# Reshaping a minibinder for a TetR/AcrR regulator

Our target was a bacterial TetR/AcrR family transcriptional regulator.

Target sequence: MDNQTRSEISRRKAIDAALAILTRDGVGGLTFDALARESGISKGGLLHQFRNKLGVLRALLDRQREQFEQIAQDHLAAGGQTRAEPVLSAQIAIFRESINQPDSVARAVLAALVESPALLEDLKAQDAAKMEKLQAEARDLELSLLRYFAASGIAFSTLLGLSAVPDALRERLFDRLLDEKKW

Starting minibinder: SEEEEELRRVIEFLLRELERLMRELKRSIDNGGDNSEIFTLFHEIHFVMRLLMVAIQFLIEAEER

Every structure and binding outcome here was predicted by computer rather than measured.

## Along the binder's second helix

The first mutant changed the binder's Phe58 to Leu, and was predicted to be harmless but no help. Neither version could be placed reliably on the target, so there were no contacts to interpret. The starting design remained the incumbent, our best so far.

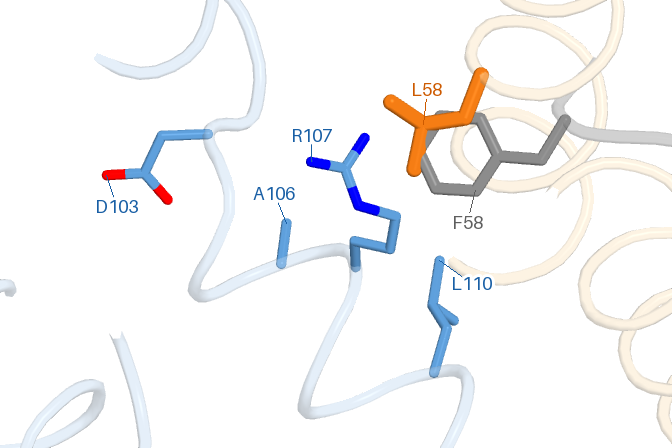
Phe58 to Leu, with the old side chain gray, the new one orange, and target Asp103, Ala106, Arg107 and Leu110 blue. Throughout, dashed lines are the polar contacts of just the one model drawn; the text goes by what most predictions agree on, which may be fewer bonds.

Next came Glu44 to Asp, Phe47 to Met, Arg50 to Ile and Val54 to Phe. This mutant outperformed the start in silico and became the incumbent. It had a credible binding mode: Asp44 lay against target Lys124, Met47 against Leu123 and Lys124, Ile50 against Phe156, and Phe54 against Ala106, Phe156, Leu159 and Leu160. Shedding a charge and adding a ring plausibly suited that greasy surface, though no replacement could be credited individually.

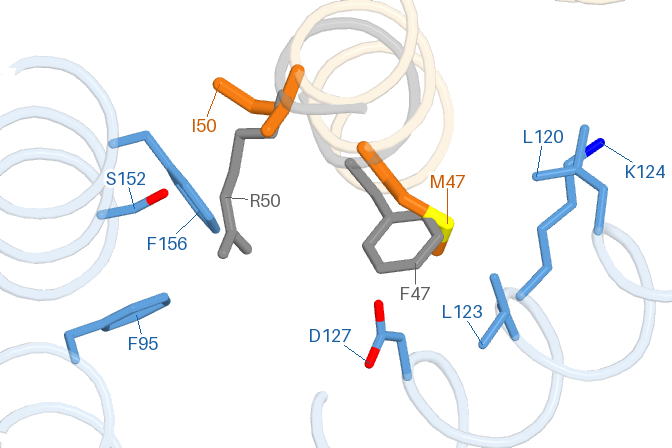
Phe47 to Met and Arg50 to Ile, with target Phe95, Leu123, Lys124 and Phe156.

Phe42 to Trp was predicted to be helpful, and was kept. Both rings rested on target Phe149, so the larger indole may simply have covered the same partner more fully.

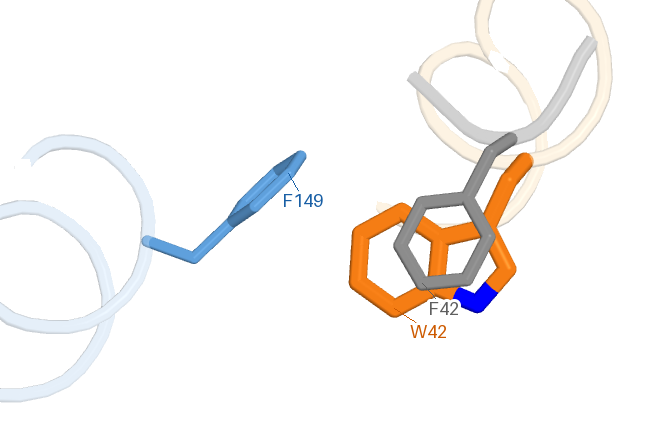
Phe42 to Trp beside target Phe149.

## Around target Leu120, Leu110 and Asp103

Leu14 to Ala and Glu17 to Val, in the first helix, came with Ala55 to Val in the second. The result was a far poorer predicted binder and was discarded. Leu14 had grazed target Leu120, Glu17 had leaned on Leu120 and formed a salt bridge with Lys124 despite nearby Glu121, and Ala55 had met Leu110. Afterwards, no dependable placement remained. The lost charge pair or altered packing could each have been responsible.

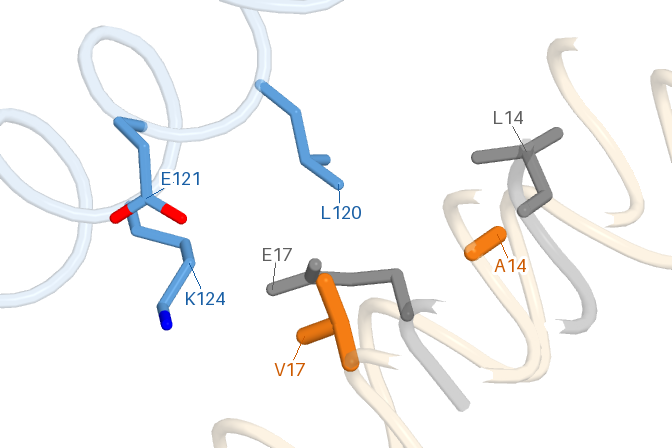
Glu17 to Val and Leu14 to Ala, with target Leu120, Glu121 and Lys124.

Phe58 to Leu then returned, and underperformed the incumbent in silico. The ring had spanned target Ala106, Arg107 and Leu110, whereas leucine reached only Arg107. A new contact between binder Gln57 and target Leu160 apparently did not compensate, and Phe58 stayed. Notice that a replacement can look neutral until there is a defined interface to disturb.

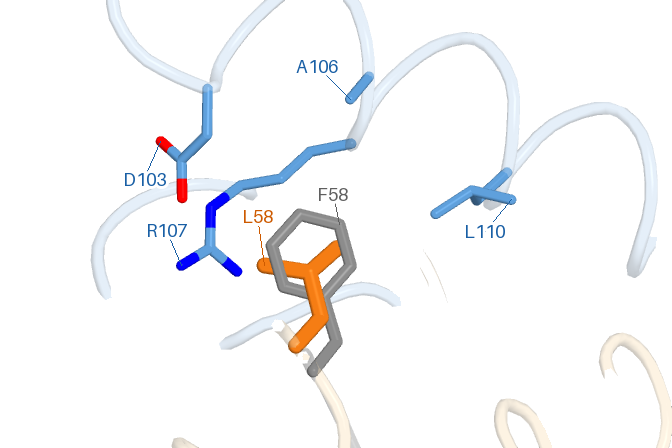
Phe58 to Leu among target Asp103, Ala106, Arg107 and Leu110.

Next door, Gln57 to Lys gave a better predicted binder and a new incumbent. Glutamine had only brushed target Leu160, while lysine settled against it and made a salt bridge with Asp103. Its long hydrocarbon stem and positive tip probably suited this border between greasy and acidic surface.

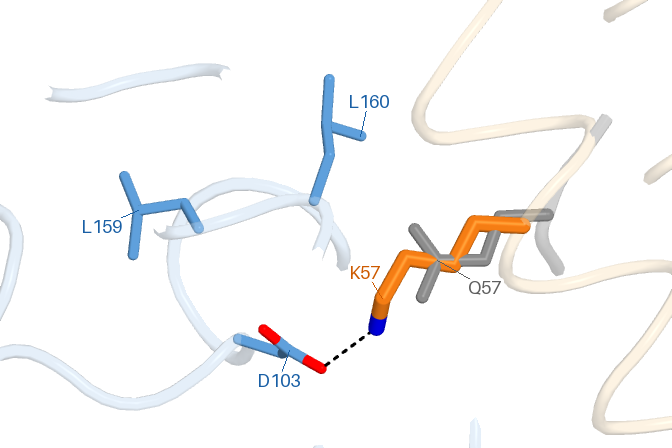
Gln57 to Lys with target Asp103, Leu159 and Leu160.

## The margins of the interface

Ile38 to Val, in the second helix, was predicted to be harmless, but was not adopted. Neither side chain touched the target consistently, which may be why losing one carbon mattered little.

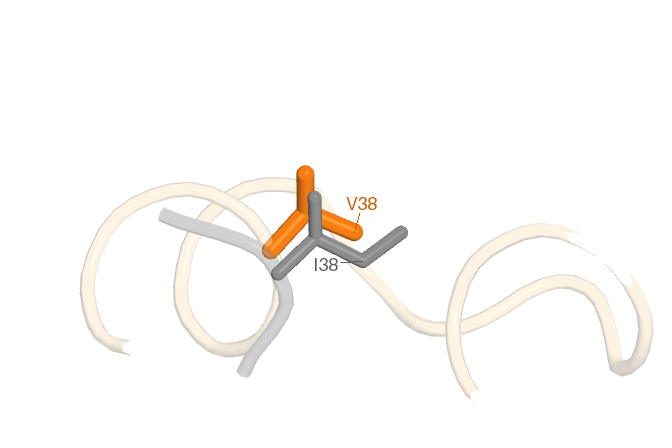
Ile38 to Val, with no target residue near enough to show.

Leu14 to Trp underperformed badly in silico and was dropped. Leucine had only skimmed target Leu110, Leu113 and Leu120, yet with tryptophan the binder could no longer be docked with confidence. Perhaps the bulky ring disturbed how the helices fitted together. Light contact need not mean spare room.

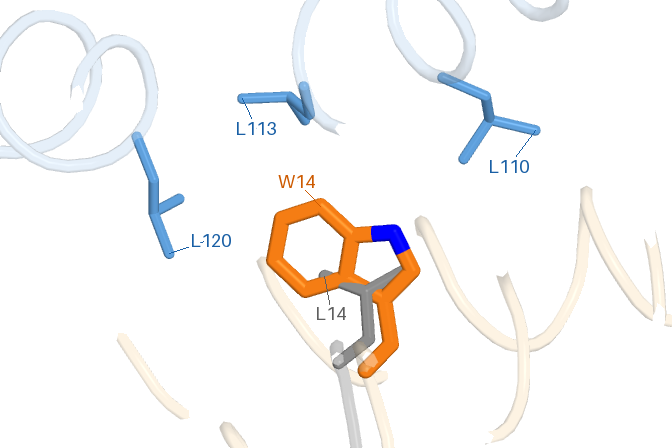
Leu14 to Trp near target Leu110, Leu113 and Leu120.

## The patches at target Val114 and Phe149

Glu6 to Met, in the first helix, arrived with His46 to Tyr in the second. Predicted binding was about level, and the incumbent stood. Position 6 stayed against target Val114, while tyrosine exchanged histidine's contact with Phe149 for packing and a hydrogen bond at Ser152. Binder Val10 also reached target Leu110, but these new contacts brought no net advantage.

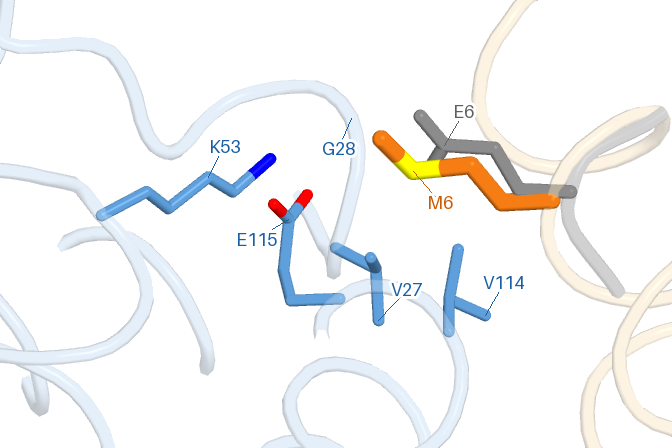
Glu6 to Met, with target Val27, Val114 and Glu115.

Combining Arg27 to Glu, His46 to Tyr and Phe58 to Leu was predicted to be harmful, so none was kept. Binder position 27, in the first helix, had no stable target partner either way. Tyr46 retained target Phe149 and hydrogen-bonded to Ser152. Leu58 held Arg107 but gave up Asp103, Ala106 and Leu110, making it the likeliest culprit given its earlier cost alone.

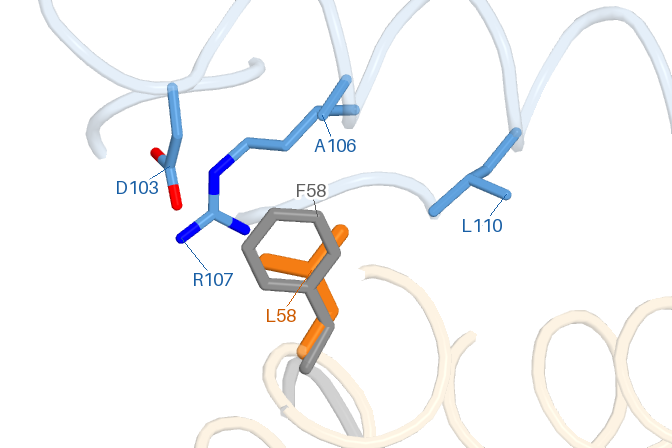
Phe58 to Leu facing target Asp103, Ala106, Arg107 and Leu110.

By itself, Glu6 to Met roughly matched the incumbent in silico and was set aside. Methionine lay on target Val114 as glutamate had. Elsewhere, binder His46 lost target Phe149, and binder Arg65 escaped the like charge of target Arg107, changes that may have offset each other.

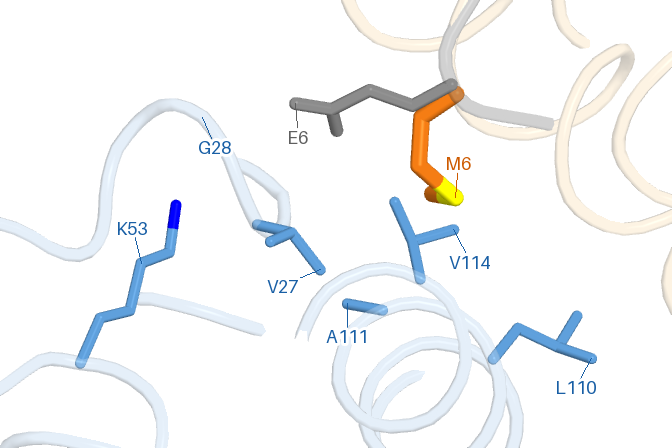
Glu6 to Met, with target Val27, Leu110, Ala111 and Val114.

Another mutant carried Leu14 to Met, His43 to Tyr, Met53 to Ala and Arg65 to Lys. It was a much poorer predicted binder and was rejected. Met14 pressed more firmly on target Leu120, Ala53 still met Leu160, and Lys65, in the binder's tail, left Arg107 to graze target Arg24. Tyr43 kept target Met131 and Phe149 but traded Asp127 for Tyr148, while binder Phe39 lost Phe149. Disturbing position 43 or 14 might explain the fall, but their effects could not be separated.

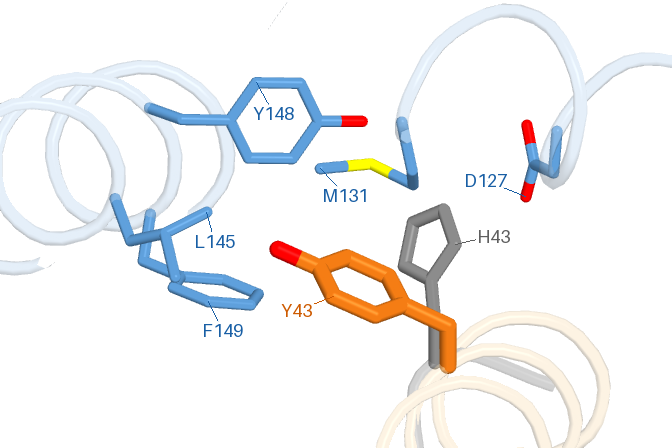
His43 to Tyr among target Asp127, Met131, Tyr148 and Phe149.

Glu6 to Met, Val10 to Ala and Glu61 to Arg together outperformed the incumbent in silico, and all were carried forward. Ala10 only skimmed target Leu110 and Val114, where valine had rested on Val114, and Met6 now nestled among target Val27, Leu110, Ala111 and Val114. The smaller neighbour may have made room for methionine, which had not helped alone.

On the second helix, Arg61 turned a repulsion from target Asp103 into a salt bridge, while doing the reverse at Arg107. Binder Arg9 also gained target Val114, Arg20 paired with target Glu121, and Lys57 hydrogen-bonded to the backbone of target Leu159. The credit belonged to the combination.

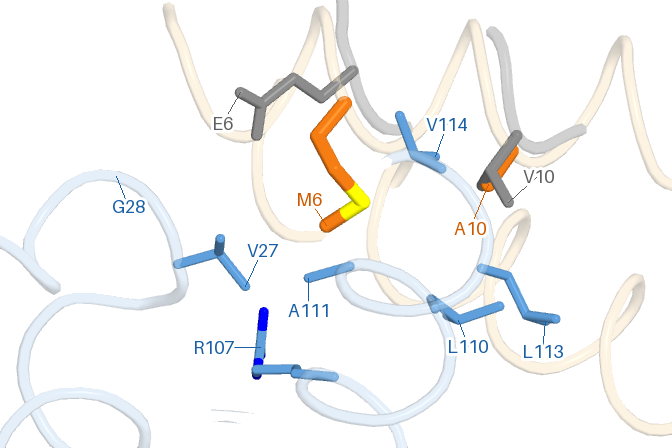
Glu6 to Met and Val10 to Ala, with target Val27, Leu110, Ala111 and Val114.

## The flanks of the helices

Arg9 to Lys with Met53 to Gly was predicted to be helpful, and this mutant took over. Lys9 preserved the contact with target Val114. Methionine had lain on target Leu160, whereas glycine scarcely reached Phe156, Leu159 and Leu160. Further off, binder Phe39 moved from target Phe149 to Leu141, His43 gained Gln91 and His46 gained Tyr148, while Val48 lost Leu120 and Phe54 lost Phe156. Glycine usually destabilizes helices, but removing a side chain may have let this one reseat, though neither replacement was tested alone.

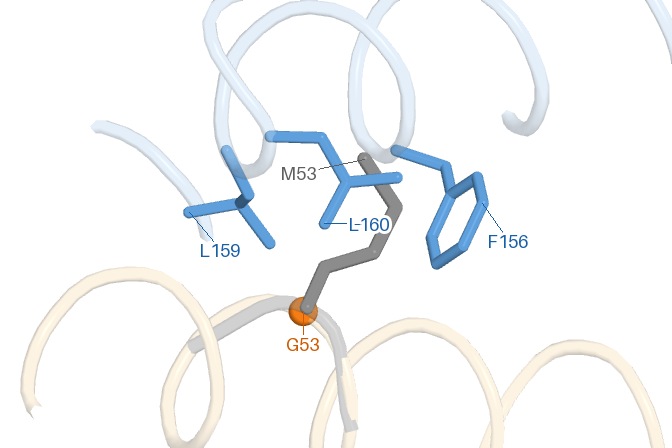
Met53 to Gly, with the old binder overlaid on the new pose beside target Phe156, Leu159 and Leu160.

Leu41 to Ile, in the second helix, made no appreciable difference in silico and was not retained. Neither isomer had a lasting contact with the target.

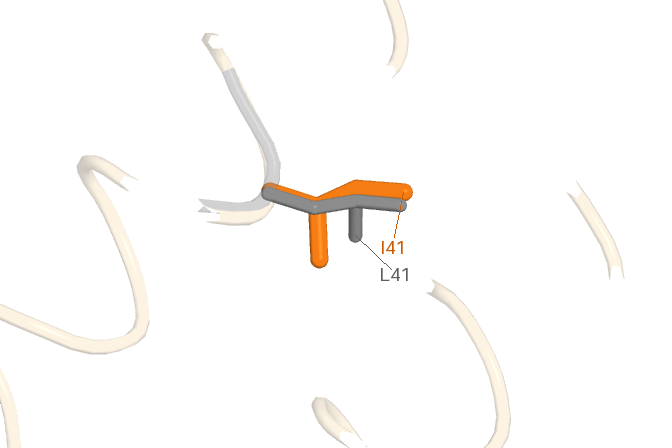
Leu41 to Ile, with no target residue within drawing range.

## The interface as a whole

The best design overall was a far better predicted binder than the start, with a confidently modelled interface. It carried Glu6 to Met, Arg9 to Lys, Val10 to Ala, Phe42 to Trp, Glu44 to Asp, Phe47 to Met, Arg50 to Ile, Met53 to Gly, Val54 to Phe, Gln57 to Lys and Glu61 to Arg.

Final sequence: SEEEEMLRKAIEFLLRELERLMRELKRSIDNGGDNSEIFTLWHDIHMVMILLGFAIKFLIRAEER

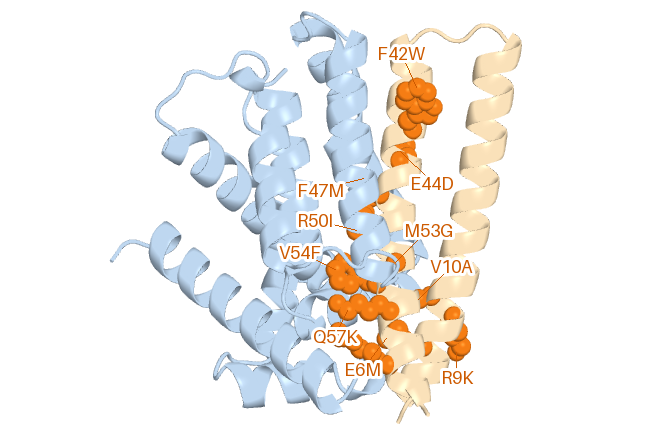
The final complex, with the target pale blue, the binder pale orange, and side chains that differ from the start as orange spheres.

So what did this target want? The predictions favored a largely hydrophobic face on the second helix: Ile50 against target Phe95 and Phe156, Phe54 against Ala106 and Leu159, and Met47 against Leu123. They preferred broad rings at either side, with Trp42 on target Phe149 and Phe58 across Ala106, Arg107 and Leu110. The first helix added Met6 near target Val114, favored in a combination that included a small residue at position 10.

Among polar groups, the favored design offered positive Lys57 and Arg61 to target Asp103, and hydrogen bonds from His43 to target Asp127 and Tyr148 and from His46 to Ser152. The predictions argued against shrinking binder Phe58 to leucine or enlarging Leu14 to tryptophan. Less certainly, since they changed only in combinations, binder Glu17, His43 and Ala55 seemed best left alone.